Biochemist: What is the target?

Structural biologist: A DUF5133 domain-containing protein from an unclassified Streptomyces, possibly just one domain of it. The site combines its N-terminal loop with a helix and the loop that follows.

Biochemist: The target sequence is MLMPRPATLQLLIDRYDQLRALESAGAMTSEERRQLEDSAYTLCVSTGTRNIADALRVASCHCGTSTRQMTTAA

The starting minibinder is SNAPSEEEETNKRIELIFERFKEGFERMKKRGKASRKDKKRFLRKVEDILENFDDEESAEKILKKVKKLIQ

In silico complex, binder last:
């Protein structure tokens, strides 16, 4: 299947999550925002998807880490 | 039998991935970033992404399509 190696996909996921955490903290520089956009783009391209939610789902499945835990705590 | 071949599935993946690169290039152009330097930087990003793919032959096909698109 035409896809990045699982280890590469996992690194891409981790990078995206790290950058999103910076955004949520409200302290993102222009360079970090560019890196976030690049990270999301890379995931979408690499998985052949049109949005980051689908990209993350597909990438996680290919890594063999099916962590579809939804936190439903009240 | 006449089930879709592995080659047909790969070709569909090639088109999907190329379309995603094309969409990125189109957005870059809309933002006014269509200089020769911008195109070279975009091409390097494409090359870096494709370097990590598990199928070198298919990655080369996508790269050729992107090179044609930007120049």
């Amino acid at each position: 299947m035409l896809m990045p190696r699982p280890a590469t996909l996992q690194l891409l996921i981790d990078r995206y999550d790290q950058l999103r955490a910076l955004e949520s903290a409200g302290a993102m520089t222009s360079e970090e925002r560019r890196q976030l956009e690049d990270s999301a783009y890379t995931l979408c391209v690499s998985t052949g998807t049109r949005n980051i939610a689908d990209a993350l789902r597909v990438a996680s499945c290919h890594c063999g880490t099916s962590t579809r835990q939804m936190t439903t705590a009240a | 039998s006449n089930a879709p071949s592995e080659e047909e599935e790969t070709n569909k993946r090639i088109e999907l991935i190329f379309e995603r690169f094309k969409e990125g290039f189109e957005r870059m152009k809309k933002r006014g970033k269509a200089s020769r330097k911008d195109k070279k930087r975009f091409l390097r990003k494409v090359e870096d992404i494709l370097e990590n793919f598990d199928d070198e032959e298919s990655a080369e096909k996508i790269l050729k399509k992107v090179k044609k698109l930007i120049q």

How do they meet?

Structural biologist: The binder's first helix lies against target Leu2, Val45 and Arg50, its second against Asp38, Tyr41 and Thr42, and the loop after that follows Leu2 to Pro4. All structures and binding changes here are a computer model's predictions, not observations.

Biochemist: What does I49L do in the binder's second helix?

Structural biologist: The ranking is essentially unchanged. Leucine keeps isoleucine's contact with target Thr42 and adds Val45, but binder Lys45 leaves target Tyr41 and binder Phe53 leaves target Ser46. These changes may cancel, and Ile49 stays.

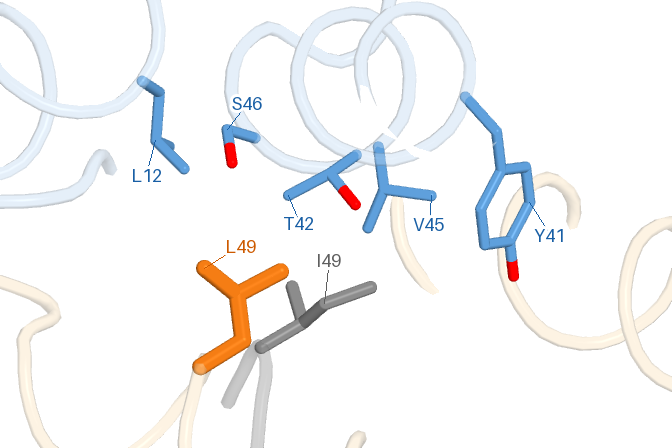
I49L near target Thr42 and Val45, with the old side chain gray, the new one orange and target residues blue. Each close-up shows one of several predicted models, with close polar atoms joined by dashes; the text counts only contacts that most of the models share.

Biochemist: And D54Y, in the loop?

Structural biologist: It is strongly disfavored by the calculation. Binder Asp54 hydrogen-bonds to the backbone of target Met3, whereas the tyrosine mutant cannot be placed reliably. A bulky ring may not suit such a close approach between backbones.

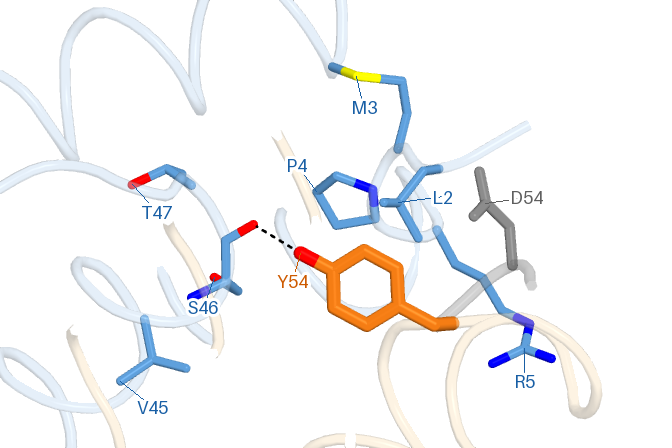
D54Y beside target Leu2 through Arg5.

Biochemist: What about I49F?

Structural biologist: A large predicted loss. Binder Ile49 rests against target Thr42, but with phenylalanine no dependable arrangement emerges. Since leucine is tolerated, I suspect the ring's size or shape.

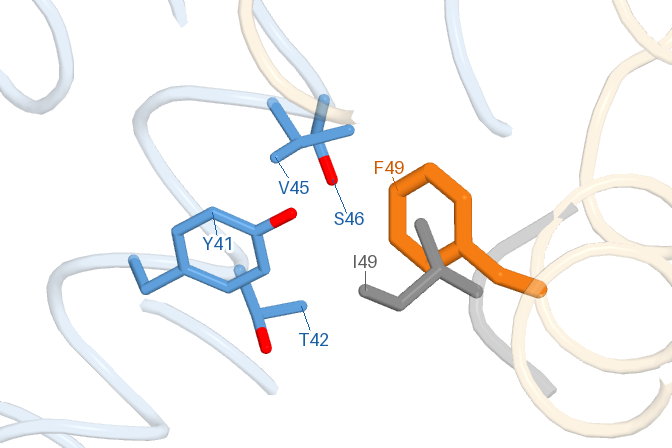
I49F near target Tyr41, Thr42 and Val45.

Biochemist: Suppose it comes with a first-helix substitution, as F21A/I49F?

Structural biologist: That ranks far lower than the start, again with an uncertain binding mode. Alanine removes the binder ring that meets target Tyr41 and Val45, and does not rescue Phe49. As I49F alone is so costly, we cannot judge F21A separately.

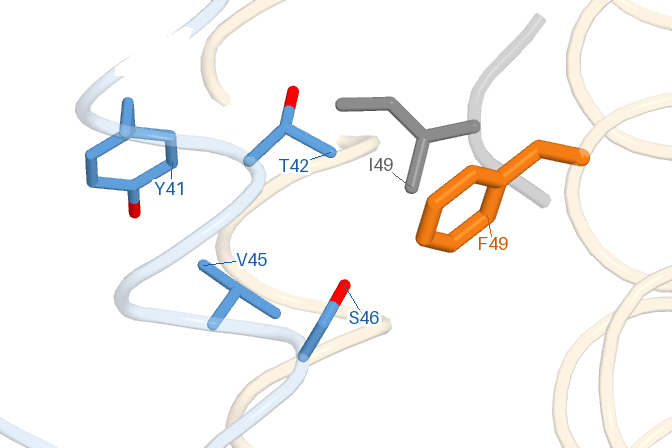
I49F in the double mutant, with target Tyr41, Thr42 and Val45.

Biochemist: What happens with V46A, in the second helix?

Structural biologist: A predicted gain, making this the best design so far. Neither valine nor alanine touches the target consistently, so contacts do not explain it. Alanine generally suits helices better and might help the binder's own fold. Ala46 is carried forward.

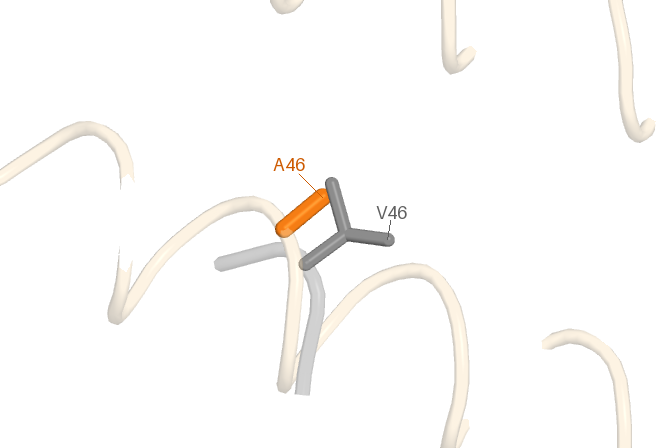
V46A, with no target residue near enough to draw.

Biochemist: Then S58A on that background?

Structural biologist: The calculation is indifferent. Either small side chain in the binder's third helix touches target Leu2, suggesting the hydroxyl adds little. Ser58 remains.

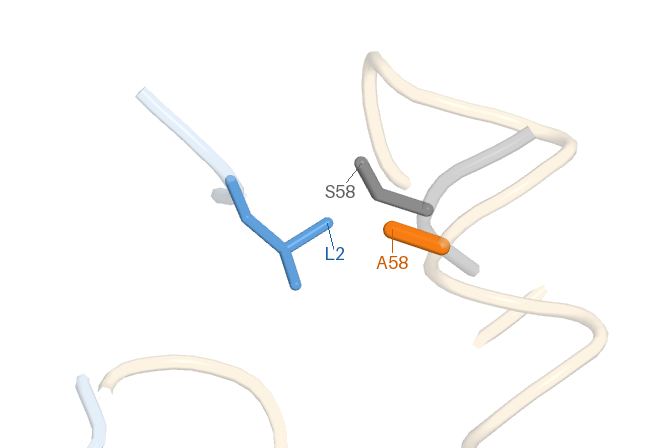
S58A beside target Leu2.

Biochemist: How does F21P/E51A fare?

Structural biologist: The modelled interface deteriorates sharply. Binder position 21 loses target Val45, and position 51 loses a glancing contact with target Arg5. The first helix also rearranges its contacts: Ile17 and Arg20 leave target Leu2 and Val45, while Lys12 and Leu16 reach target Gly48 and Arg50. Proline disrupts helices and is the likelier cause, though neither substitution appears alone.

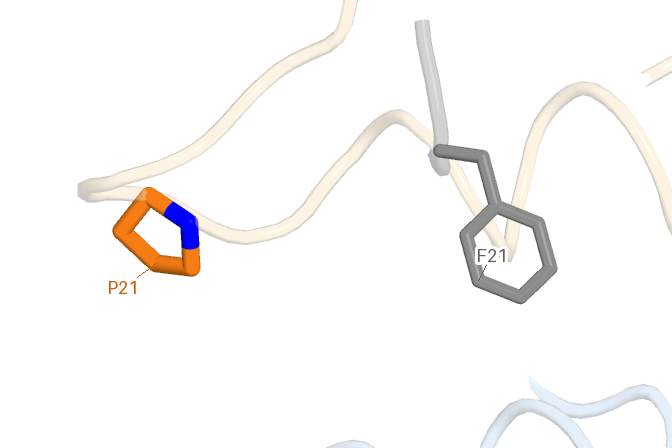
F21P, with the old binder overlaid on the new pose and no target residue close enough to show.

Biochemist: And changing neighboring loop residues with F53H/D54Q?

Structural biologist: It ranks far below the best design so far. Histidine keeps phenylalanine's contacts with target Leu2, Met3, Pro4 and Ser46, adding a hydrogen bond to the Ser46 backbone. Glutamine retains the backbone pairing with target Met3 and reaches Arg5 and His62, but loses aspartate's additional bond to Met3. That loss, or a polar ring among nonpolar neighbors, could be responsible.

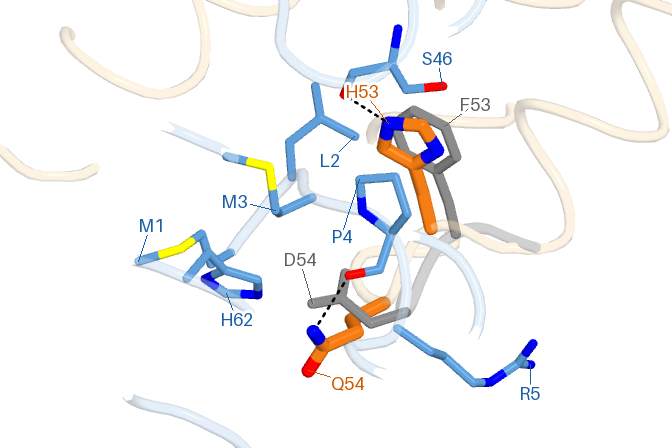
F53H/D54Q with target Met1 through Arg5, Ser46 and His62.

Biochemist: What of N52I, at the end of the second helix?

Structural biologist: It is disfavored. Like asparagine, isoleucine pairs its backbone with target Arg5 and touches Thr8, and it adds Pro4. Binder Asp54 trades its backbone pairing with target Met3 for a salt bridge to Arg5. A branched side chain may be awkward where the helix turns into a loop.

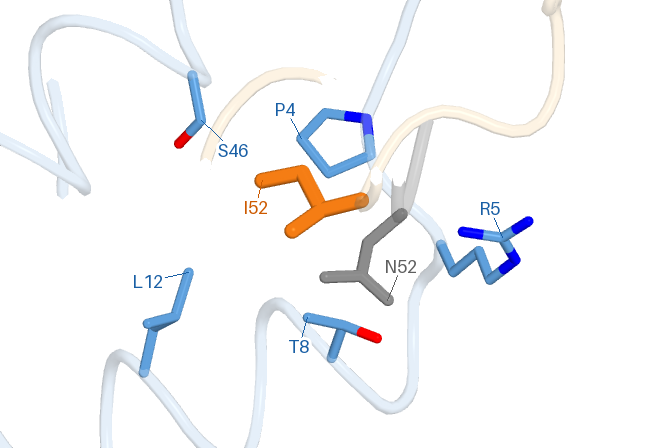
N52I near target Pro4, Arg5 and Thr8.

Biochemist: And N52G at the same position?

Structural biologist: The modelled interface improves, and Gly52 joins Ala46 in the best design so far. Glycine gives up target Thr8 but keeps the backbone bond to Arg5. Binder Asp54 makes the same trade as with isoleucine, so that alone cannot explain the gain. More plausibly, glycine's flexibility suits the helix end.

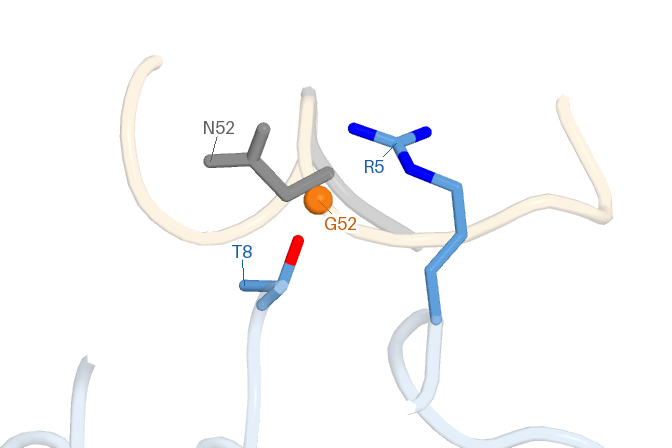
N52G with target Arg5 and Thr8.

Biochemist: From there, what does I49M/D54Q give?

Structural biologist: A large predicted loss. Methionine adds target Tyr41 to isoleucine's contacts with Thr42 and Val45. Glutamine still touches target Arg5 but, being neutral, loses aspartate's salt bridge. Both mutants containing Gln54 fare badly, yet each has another substitution, so the cause stays open.

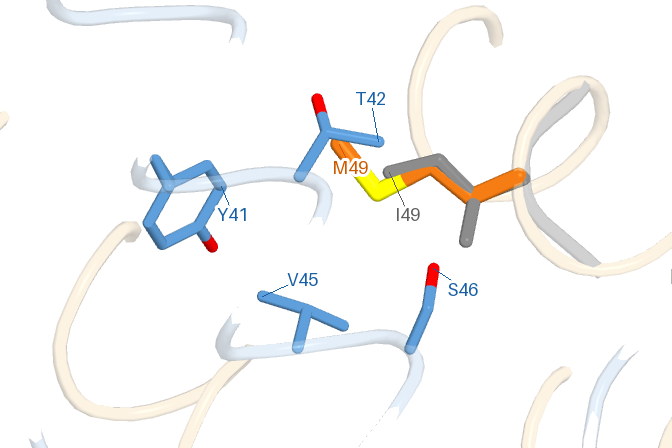
I49M in the double mutant, near target Tyr41, Thr42 and Val45.

Biochemist: What about I17E, in the first helix?

Structural biologist: The calculation strongly disfavors it. Glutamate still touches target Leu2 and gains a hydrogen bond to the Gly48 backbone, while binder Arg13 loses its bond to the Leu2 backbone. Pulling a charge out of water to lie against leucine probably costs more than the new bond repays.

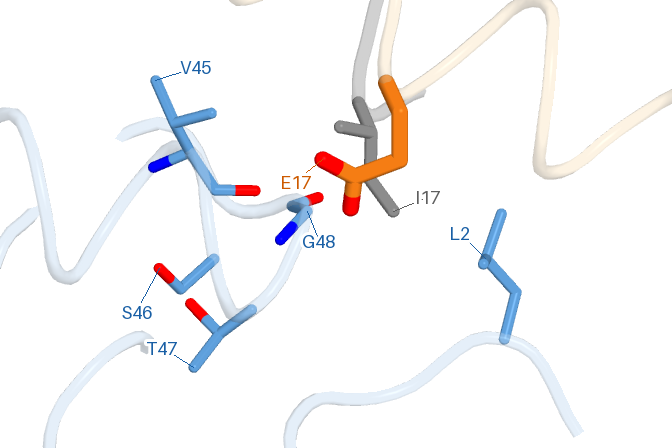
I17E with target Leu2, Val45 and Gly48.

Biochemist: And nearby, I14T?

Structural biologist: It ranks lower. Both residues only graze target Leu2, and binder Leu16 gains contact with target Gly48, so the interface offers no clear reason. The smaller, polar threonine may support the binder's own packing less well.

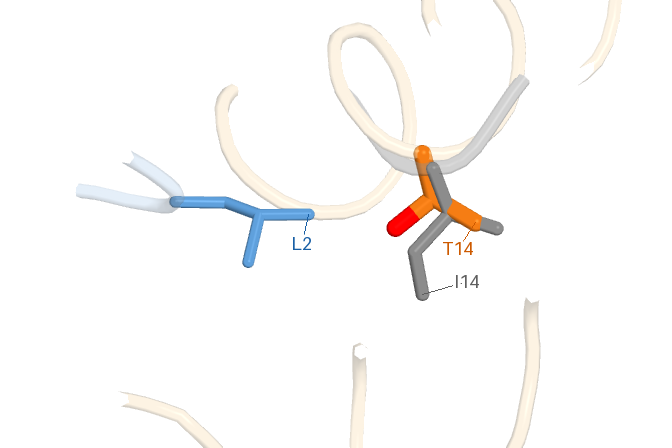
I14T near target Leu2.

Biochemist: What does F53H do without the glutamine?

Structural biologist: It gives a predicted loss against the best design so far. Histidine keeps the ring's contacts and adds hydrogen bonds with target Ser46 and Arg5, while binder Asp54 swaps its Arg5 salt bridge for pairing with target Met3. I infer that the patch formed by target Leu2, Met3 and Pro4 prefers a nonpolar ring.

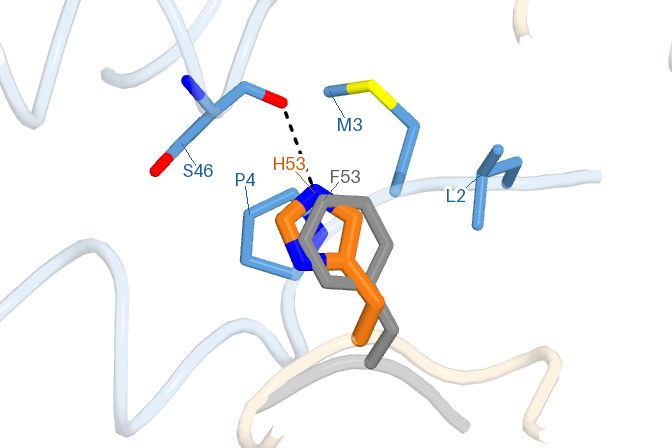
F53H against target Leu2, Met3, Pro4 and Ser46.

Biochemist: How about K45I, in the second helix?

Structural biologist: The modelled interface deteriorates. Binder Lys45 forms a salt bridge with target Asp38 and lies along Tyr41, whereas isoleucine merely brushes them. Binder Arg41 also comes near the like-charged target Arg34. Lysine's length and charge both seem useful.

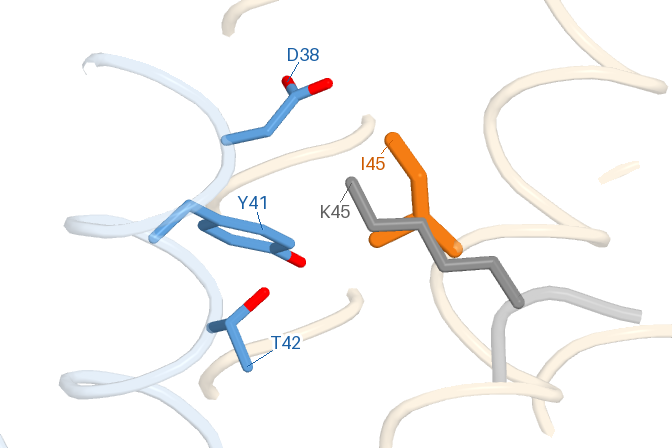
K45I with target Asp38 and Tyr41.

Biochemist: And I17M?

Structural biologist: It ranks about level, so binder Ile17 stays. Methionine keeps target Leu2 and also reaches Val45. Set beside glutamate, this suggests that nonpolar character matters more here than exact shape.

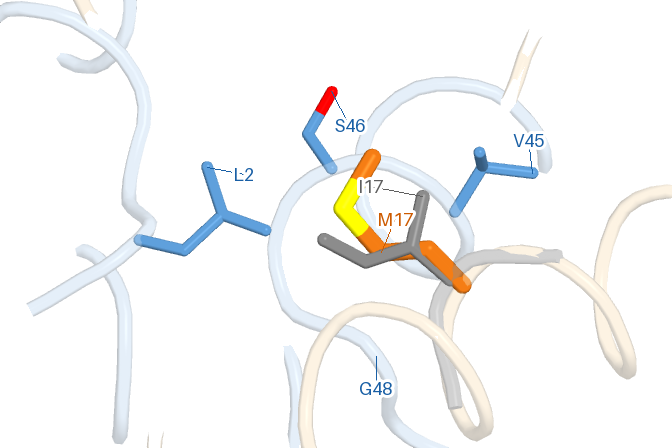
I17M with target Leu2 and Val45.

Biochemist: What does R13M/D54N do?

Structural biologist: It is favored by the calculation, and both substitutions are kept. In the first helix, methionine gives up arginine's hydrogen bonds to the backbone of target Leu2 and Thr47 and nestles against Met1 and Leu2. Asparagine loses the salt bridge to target Arg5 but hydrogen-bonds to the backbone of Met1 and Met3. Unlike aspartate, its side chain can donate as well as accept such bonds. Either substitution, or both, could supply the gain.

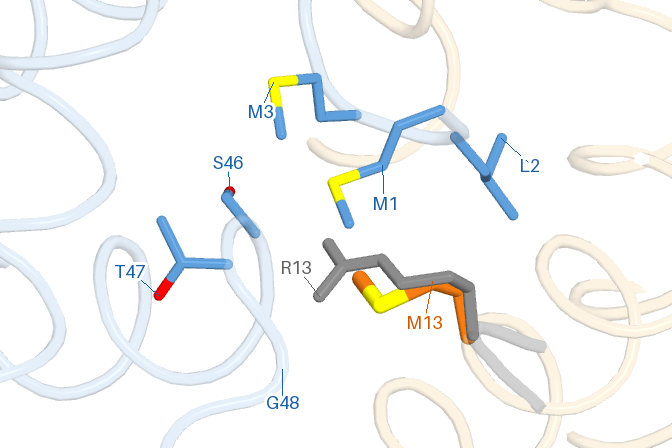
R13M in the double mutant, with target Met1, Leu2 and Thr47.

Biochemist: Which design is best overall?

Structural biologist: The one carrying R13M/V46A/N52G/D54N. It ranks far above the start, with a confidently predicted interface.

Its sequence is SNAPSEEEETNKMIELIFERFKEGFERMKKRGKASRKDKKRFLRKAEDILEGFNDEESAEKILKKVKKLIQ

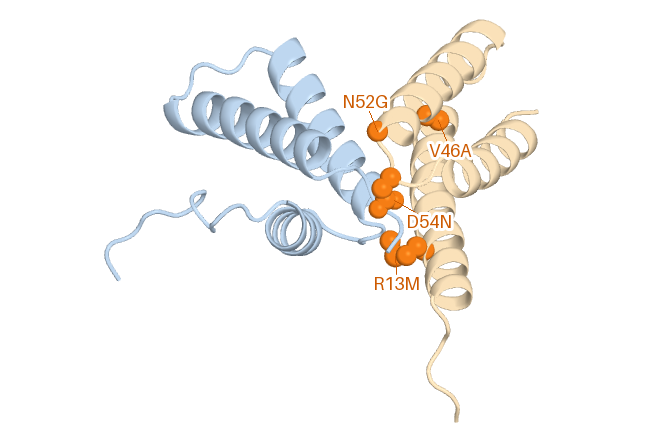
The final complex, with the target pale blue, the binder pale orange and the changed side chains as orange spheres.

Biochemist: So what does this target want from a binder?

Structural biologist: The predictions favor nonpolar side chains around target Leu2: phenylalanine at binder position 53, isoleucine or methionine at 17, and Met13, supported only alongside Asn54. Serine or alanine serves at 58. They also favor a loop that follows the target's backbone, with Gly52 pairing with target Arg5 and the short, polar Asn54 with target Met1 and Met3.

Along the target's helix, they favor binder Ile49 or Leu49 against Thr42, and Lys45 opposite Asp38. Binder Arg20 and Phe21 cover target Val45, and binder Glu23 pairs with target Arg50, though none is tested alone. With little or no target contact, binder Ala46 and Ile14 are also preferred.

In the binder, they argue against phenylalanine at 49, tyrosine at 54, isoleucine at 45 or 52, glutamate at 17 and histidine at 53, and less certainly against Pro21 and Gln54. An added hydrogen bond does not appear to compensate for putting a polar group against this target's nonpolar patch.